User: What surface does this 65-residue minibinder cover on its target, a peptidoglycan-binding protein from Streptomycetaceae?

Target: MSTAQEWTPPQLRPEHELVAMIEHVTTNGYSSNKHDGYDKGLLAALNWAVGRTEQPPVSKAPLGRSVNGTDAKREQYRAYEAMKGGIAEPELREVAQEKGRGYLTGAENTLAWAIGGDALWAPWET

Starting binder: MKALEDLIEVARRYPFNERQQRLYEELHERFSDLSNYWPKDEFPQLEKHSQRLLNKFKALVEASQ

This is the structural model for those sequences.
């Protein structure tokens, strides 16, 4: 999976598609945030991808520049690794403990879709 | 994990086209990994989200029949 980036670099969906998903979830979606951060992870990933925040959904350090598809793919992978737990990287273990796996699932699913993934991966019903 | 069990049952009941086979393999791997690291009774919200993906896949498969 990671080697596929070298031959067919991922590209973010057009900004208007990402913004439309943000608006759709904000208007139509909510969940019990006590036990499920999925909406928070989804919105964190999209707001970062469109440049509305410098804070990546999983990584601590901001990029300092606009997000491209390769950046989003890398962040998707980090969200996935943090979801699995039992990882050696302390930063990922810390974010999993702090944000919860629902948040990580929302961020990961959303980034998979945002980089041109199959429509099945759409992070919310449209 | 129930979503993994249900995914396997879908694969037993329906033939898959090429897109569906790729999606099945991706879901199977993801659900297997989650099943190993997330006991369903500790993280029911992750089961709920996995079930959402499964339901989309089932609808895709059923629509192609």
């Amino acid at each position: 999976m990671s080697t596929a980036q070298e031959w067919t670099p991922p590209q973010l969906r057009p900004e208007h598609e990402l913004v439309a998903m943000i608006e759709h979830v904000t208007t139509n979606g909510y969940s019990s945030n006590k036990h499920d951060g999925y909406d928070k992870g989804l919105l964190a990933a999209l707001n970062w991808a469109v440049g509305r925040t410098e804070q990546p959904p999983v990584s601590k350090a901001p990029l300092g520049r606009s997000v491209n598809g390769t950046d989003a793919k890398r962040e998707q992978y980090r969200a996935y690794e943090a979801m699995k737990g039992g990882i050696a990287e302390p930063e990922l273990r810390e974010v999993a403990q702090e944000k919860g796996r629902g948040y990580l699932t929302g961020a990961e699913n959303t980034l998979a879709w945002a980089i041109g993934g199959d429509a099945l991966w759409a992070p919310w019903e449209t | 994990m129930k979503a993994l069990e249900d995914l396997i049952e879908v694969a037993r009941r329906y033939p898959f086209n090429e897109r569906q086979q790729r999606l099945y393999e991706e879901l199977h791997e993801r659900f297997s990994d989650l099943s190993n690291y997330w006991p369903k009774d500790e993280f029911p919200q992750l089961e709920k989200h996995s079930q959402r993906l499964l339901n989309k896949f089932k609808a895709l498969v059923e629509a192609s029949q």

Expert: Its second and third helices and their connecting loop cover a helical patch around target Y80, K84, R101 and E108, along with target loops carrying D36, D118, L120 and W121. All structures and binding effects here are computed rather than measured, so they may be mistaken.

User: With that design as the baseline, what verdict would you give R52G? Binder R52, in helix 3, only grazes target Y38 and W124.

Expert: Unfavourable; predicted binding goes down. The candidate has no reliable placement on the target. Such light contacts hardly explain that, but flexible glycine may destabilize the helix.

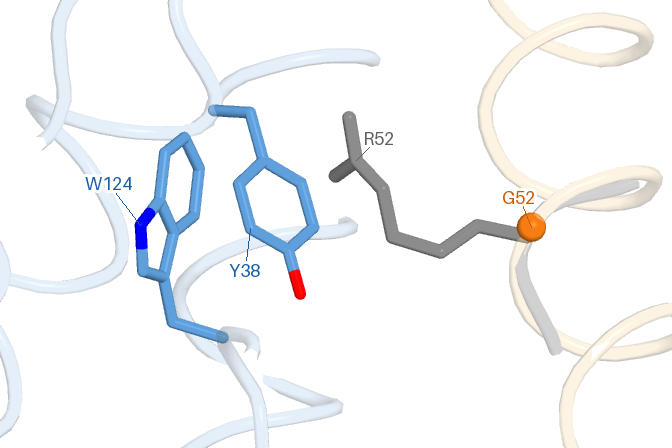
R52G is overlaid on the baseline pose near target Y38 and W124, with the old residue gray, the new orange and the target's blue. In every panel, a dashed line is a polar contact in that particular model; the text follows the consensus of the predictions, so the two can differ.

User: Binder W38, in the loop, rests against target R101. Should I worry that W38A might wreck binding?

Expert: No, predicted binding is about the same, and the baseline stays. Alanine brushes target M83, while binder L27 gains target L120 and binder E42 gains target R101. Those gains may offset lost packing of binder L23 and L27 against target W121, and of binder Y37 against target K84.

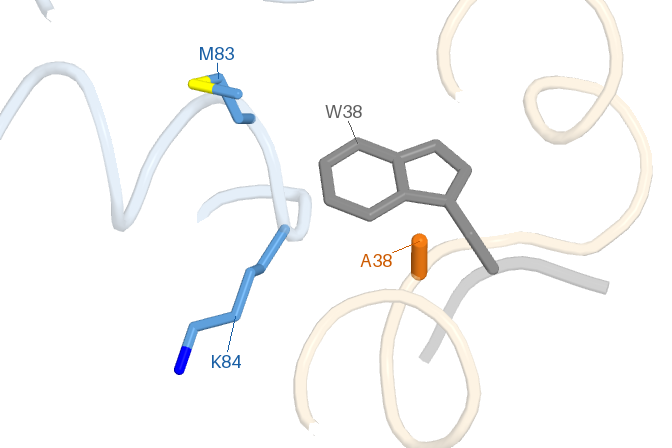
W38A is shown near target M83 and K84, with the old binder overlaid on the new pose.

User: Binder Q45, in helix 3, lies against target D36. Is Q45R a gain-of-affinity change?

Expert: No, it reduces predicted affinity, and no convincing complex emerges. Arginine could pair with the aspartate, but its length or the nearby positive charge of target R101 may interfere.

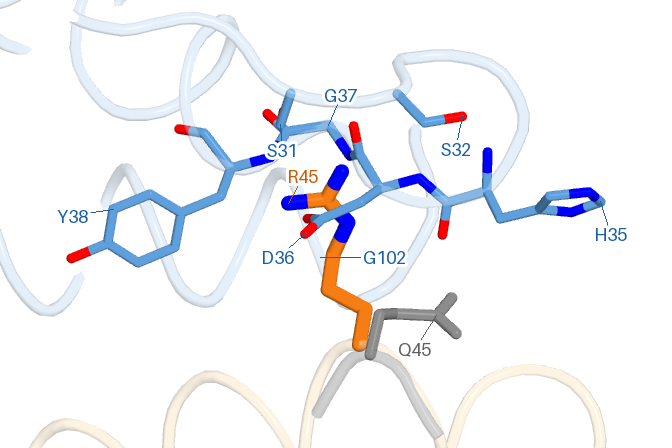
Q45R is overlaid on the baseline pose near target H35, D36 and Y38.

User: Binder L23, in helix 2, nestles against target D118, L120 and W121. What is your verdict on L23V?

Expert: Unfavourable; modelled binding falls, and the pose is uncertain. Valine is shorter and less suited to helices, so it probably fills this spot poorly.

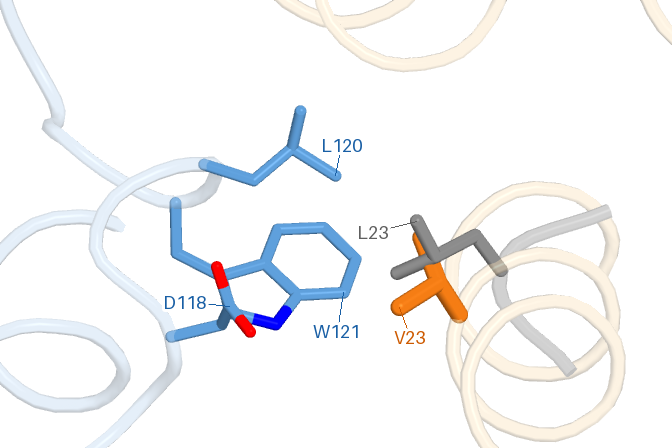
L23V is shown with target D118, L120 and W121.

User: I'm worried about W38Q, which replaces the binder tryptophan touching target R101. Should I be?

Expert: Yes, binding is predicted to worsen, with no dependable contacts to inspect. Since alanine is tolerated, lost bulk is an unlikely explanation; glutamine's polar amide may be unwelcome near target M83.

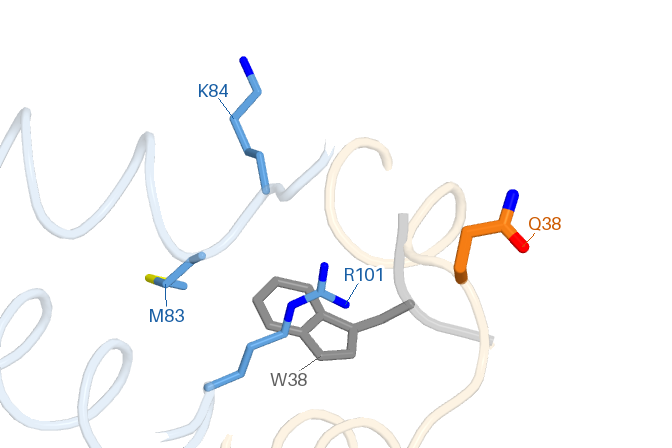
W38Q is overlaid on the baseline pose beside target M83, K84 and R101.

User: Do L23R, Y37R and F57Y together raise affinity? Binder L23 meets target D118, L120 and W121, and binder F57 meets that same leucine. Binder Y37 touches target K84 and makes a backbone hydrogen bond with target R101.

Expert: No, computed affinity drops, and the binder finds no clear position. Added positive charge may suit neither the hydrophobic patch nor target K84, but no single change can be blamed.

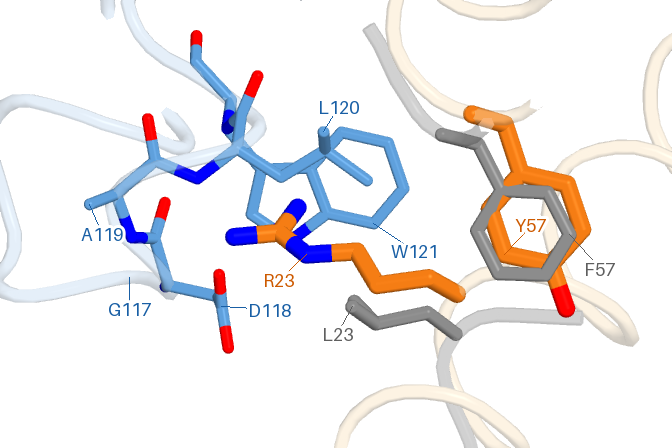
L23R and F57Y are overlaid on the baseline pose near target D118, L120 and W121.

User: How would you judge L46G? Binder L46, in helix 3, just skims target T105.

Expert: Unfavourable; binding is expected to fall, and the pose is unresolved. Glycine may loosen the helix or remove support within the binder.

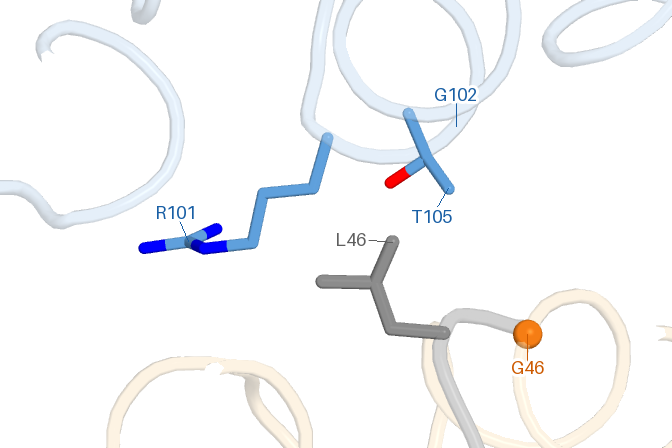
L46G is shown near target R101, G102 and T105.

User: Should I worry about R19M, Y37E and K56W together? Binder R19 forms a salt bridge with target D118, and binder Y37 contacts target K84 and R101. Binder K56 touches target L120 and hydrogen-bonds to the backbone of target A122.

Expert: Yes, binding is predicted to weaken, without a trustworthy pose. Losing the salt bridge and lysine's hydrogen bond could contribute, though the effects cannot be separated.

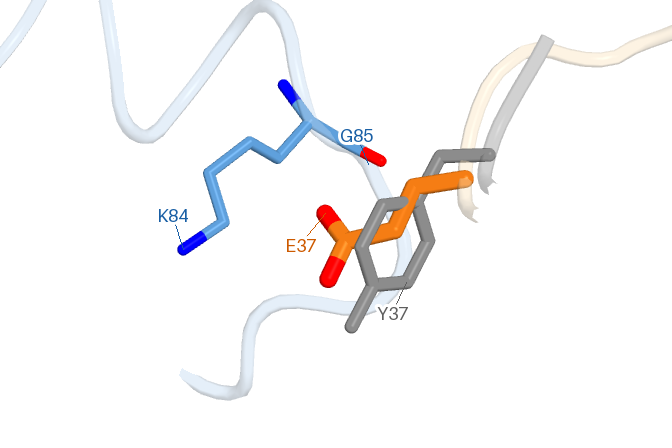
Y37E is overlaid on the baseline pose beside target K84 and G85.

User: Binder E26, in helix 2, leans against target W121. Does E26I improve affinity?

Expert: No, modelled affinity declines, and the new contacts are uncertain. Isoleucine is more hydrophobic, but may lack the reach or polar tip that suits the tryptophan's edge.

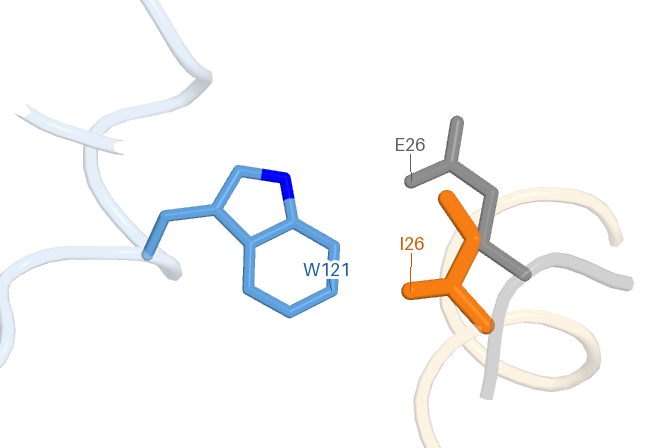
E26I is shown beside target W121.

User: What verdict does R19K get, at the binder's salt bridge to target D118?

Expert: Unfavourable; predicted binding decreases, with no settled arrangement. Lysine keeps the charge, suggesting that arginine's reach or forked hydrogen-bonding group matters.

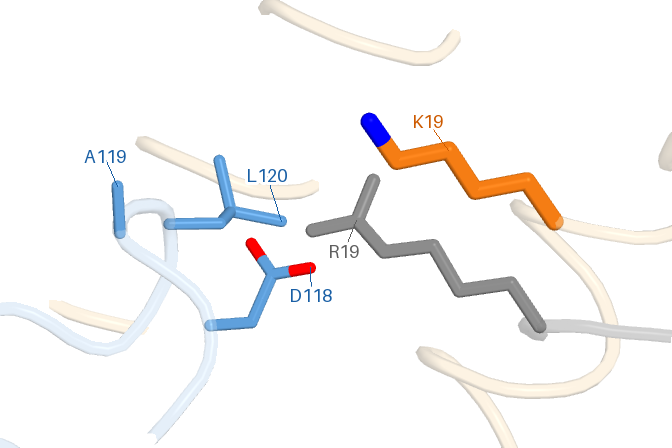
R19K is shown with target D118, A119 and L120.

User: Could Y37H wreck binding? That binder tyrosine, at the end of helix 2, touches target K84 and has the backbone hydrogen bond with target R101.

Expert: No, predicted binding improves greatly, and this candidate becomes the baseline. Histidine stays against target K84 without that hydrogen bond, while binder L34 gains contact with target Y80, M83 and K84. The smaller ring may let the helix settle closer.

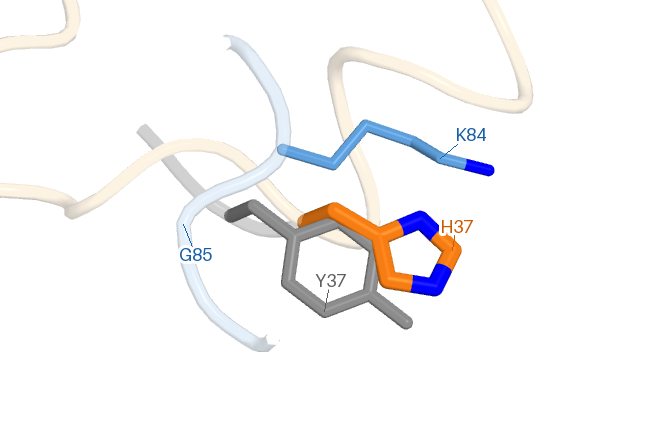
Y37H is shown beside target K84 and G85.

User: Do R30Y, K48D and L53V add affinity? Binder R30 now forms a salt bridge with target E108, hydrogen-bonds to target N109 and, like binder L53, touches target W121. Binder K48 hydrogen-bonds to target N33 and pairs with target D36.

Expert: No, predicted affinity falls sharply, leaving no credible pose. The set probably breaks the salt bridges and puts a negative charge beside target D36, though each change's share is unknown.

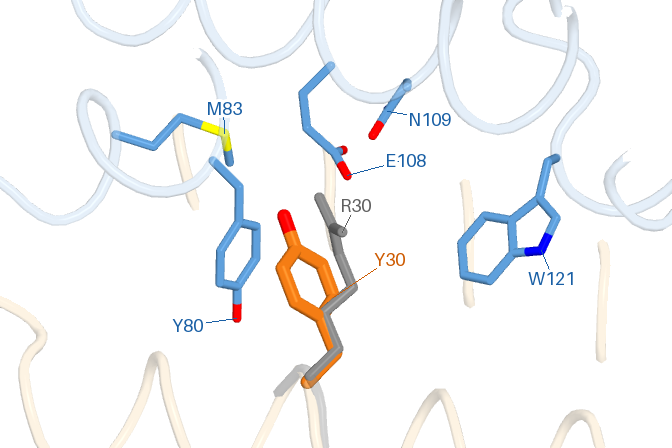
R30Y is overlaid on the baseline pose near target E108, N109 and W121.

User: What is your verdict on L34F, P39V and K48L? Binder L34 sits against target Y80, M83 and K84, binder P39 against target R101, and binder K48 pairs with target N33 and D36.

Expert: Strongly unfavourable; modelled binding drops steeply, and the binder cannot be placed reliably. Crowding by phenylalanine, a loop loosened without proline and a lost salt bridge are all plausible causes.

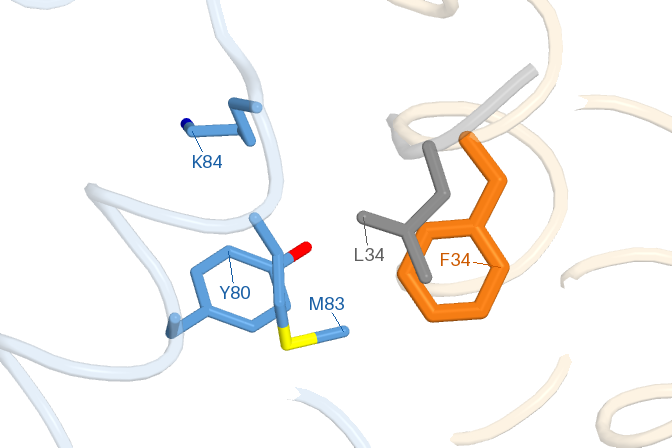
L34F is overlaid on the baseline pose against target Y80, M83 and K84.

User: Should Q45L, R52I and E62I in helix 3 worry me? In this baseline, binder Q45 touches target R101, binder R52 forms a salt bridge with target E125, and binder E62 has no consistent target contact.

Expert: No, they are predicted to enhance binding, and all three join the baseline. Binder L45 lies against target D36 and R101, binder I52 only grazes target E125, and binder I62 still has no steady partner. Leucine's packing may outweigh the lost salt bridge, but its contribution is not isolated.

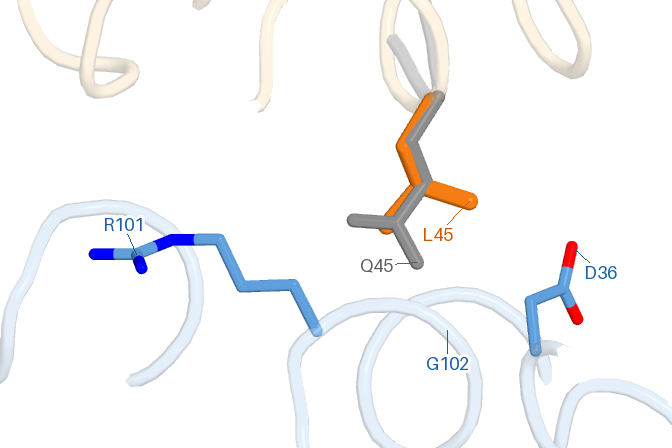
Q45L is shown with target D36, R101 and G102.

User: Are L23V, D33R and L53V a gain in affinity? Binder L23 touches target D118 and W121, and binder L53 shares that tryptophan. Binder D33 lies against target Y80 and K84, with a hydrogen bond and a salt bridge respectively.

Expert: No, computed affinity is much lower, with no well-defined complex. Arginine may repel target K84, and the valines may leave gaps. L23V is also unfavourable alone in the earlier prediction.

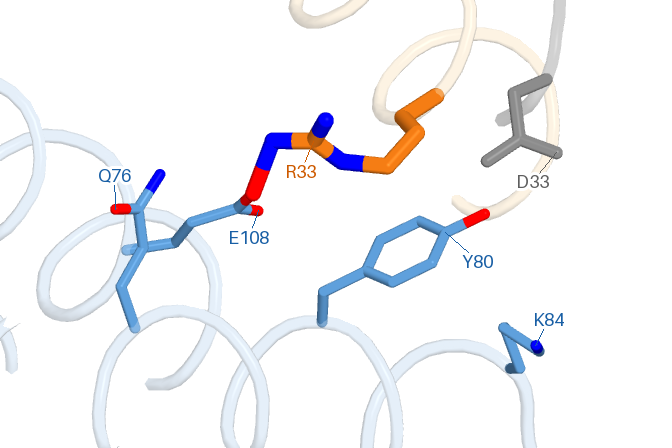
D33R is shown near target Q76, Y80, K84 and E108.

User: How do you rate R19Y, L27K and L60V? Binder R19 pairs with target D118, binder L27 touches target W121, and binder L60 touches target L120.

Expert: Very unfavourable; predicted binding goes far down. Each position keeps its partner, though tyrosine trades the salt bridge for a hydrogen bond. Binder R30 gains packing with target Y80 as binder D33 loses it, and binder L45 reaches target G102. Target W121 loses its packing with binder L23 and its hydrogen bond with binder E26. Weaker charge pairing and disruption around that tryptophan may together explain the drop.

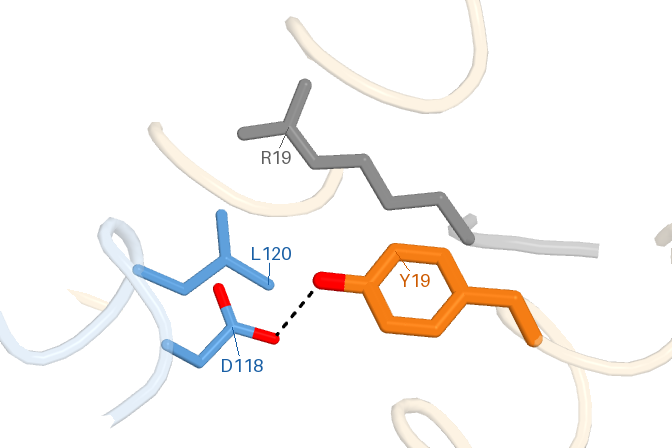
R19Y is shown beside target D118 and L120.

User: Which design comes out best overall?

Expert: The one carrying Y37H, Q45L, R52I and E62I. It has a confidently modelled interface and is predicted to bind far better than the start.

Final binder: MKALEDLIEVARRYPFNERQQRLYEELHERFSDLSNHWPKDEFPLLEKHSQILLNKFKALVIASQ

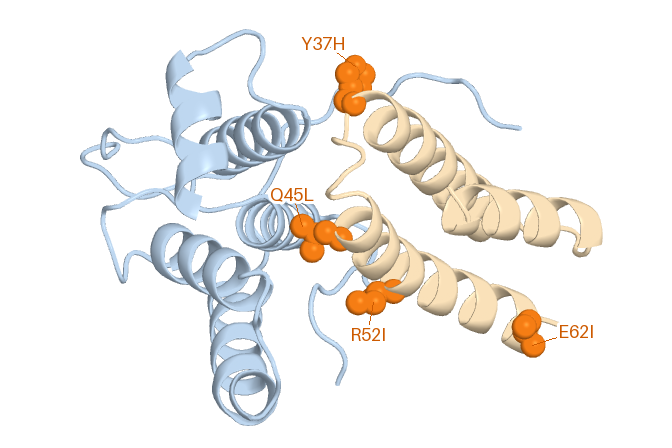
The final complex shows the target in pale blue and the binder in pale orange, with side chains that differ from the start as orange spheres.

User: What does this target want from a binder?

Expert: The predictions favour hydrophobic cover for target L120 and W121, supplied by binder leucines 23, 27, 53 and 60 and edged by hydrogen bonds from binder E26 and K56. They also favour complementary charges: binder R19 and R22 with target D118, binder R30 with target E108, binder D33 with target K84, binder E42 with target R101, and binder K48 with target D36, which binder H49 also hydrogen-bonds. Single changes support leucine at binder position 23, arginine at 19 and glutamate at 26; the rest relies on modelled contacts or grouped changes.

The clearest predicted gain is histidine at binder position 37, with binder L34 settling against target Y80, M83 and K84. Leucine appears to suit binder position 45, while position 38 tolerates alanine but not glutamine. The predictions argue against glycine at binder positions 46 and 52, arginine at 45, shortening the leucine at 23, and removing or reversing the charges facing target D36, K84, E108 and D118.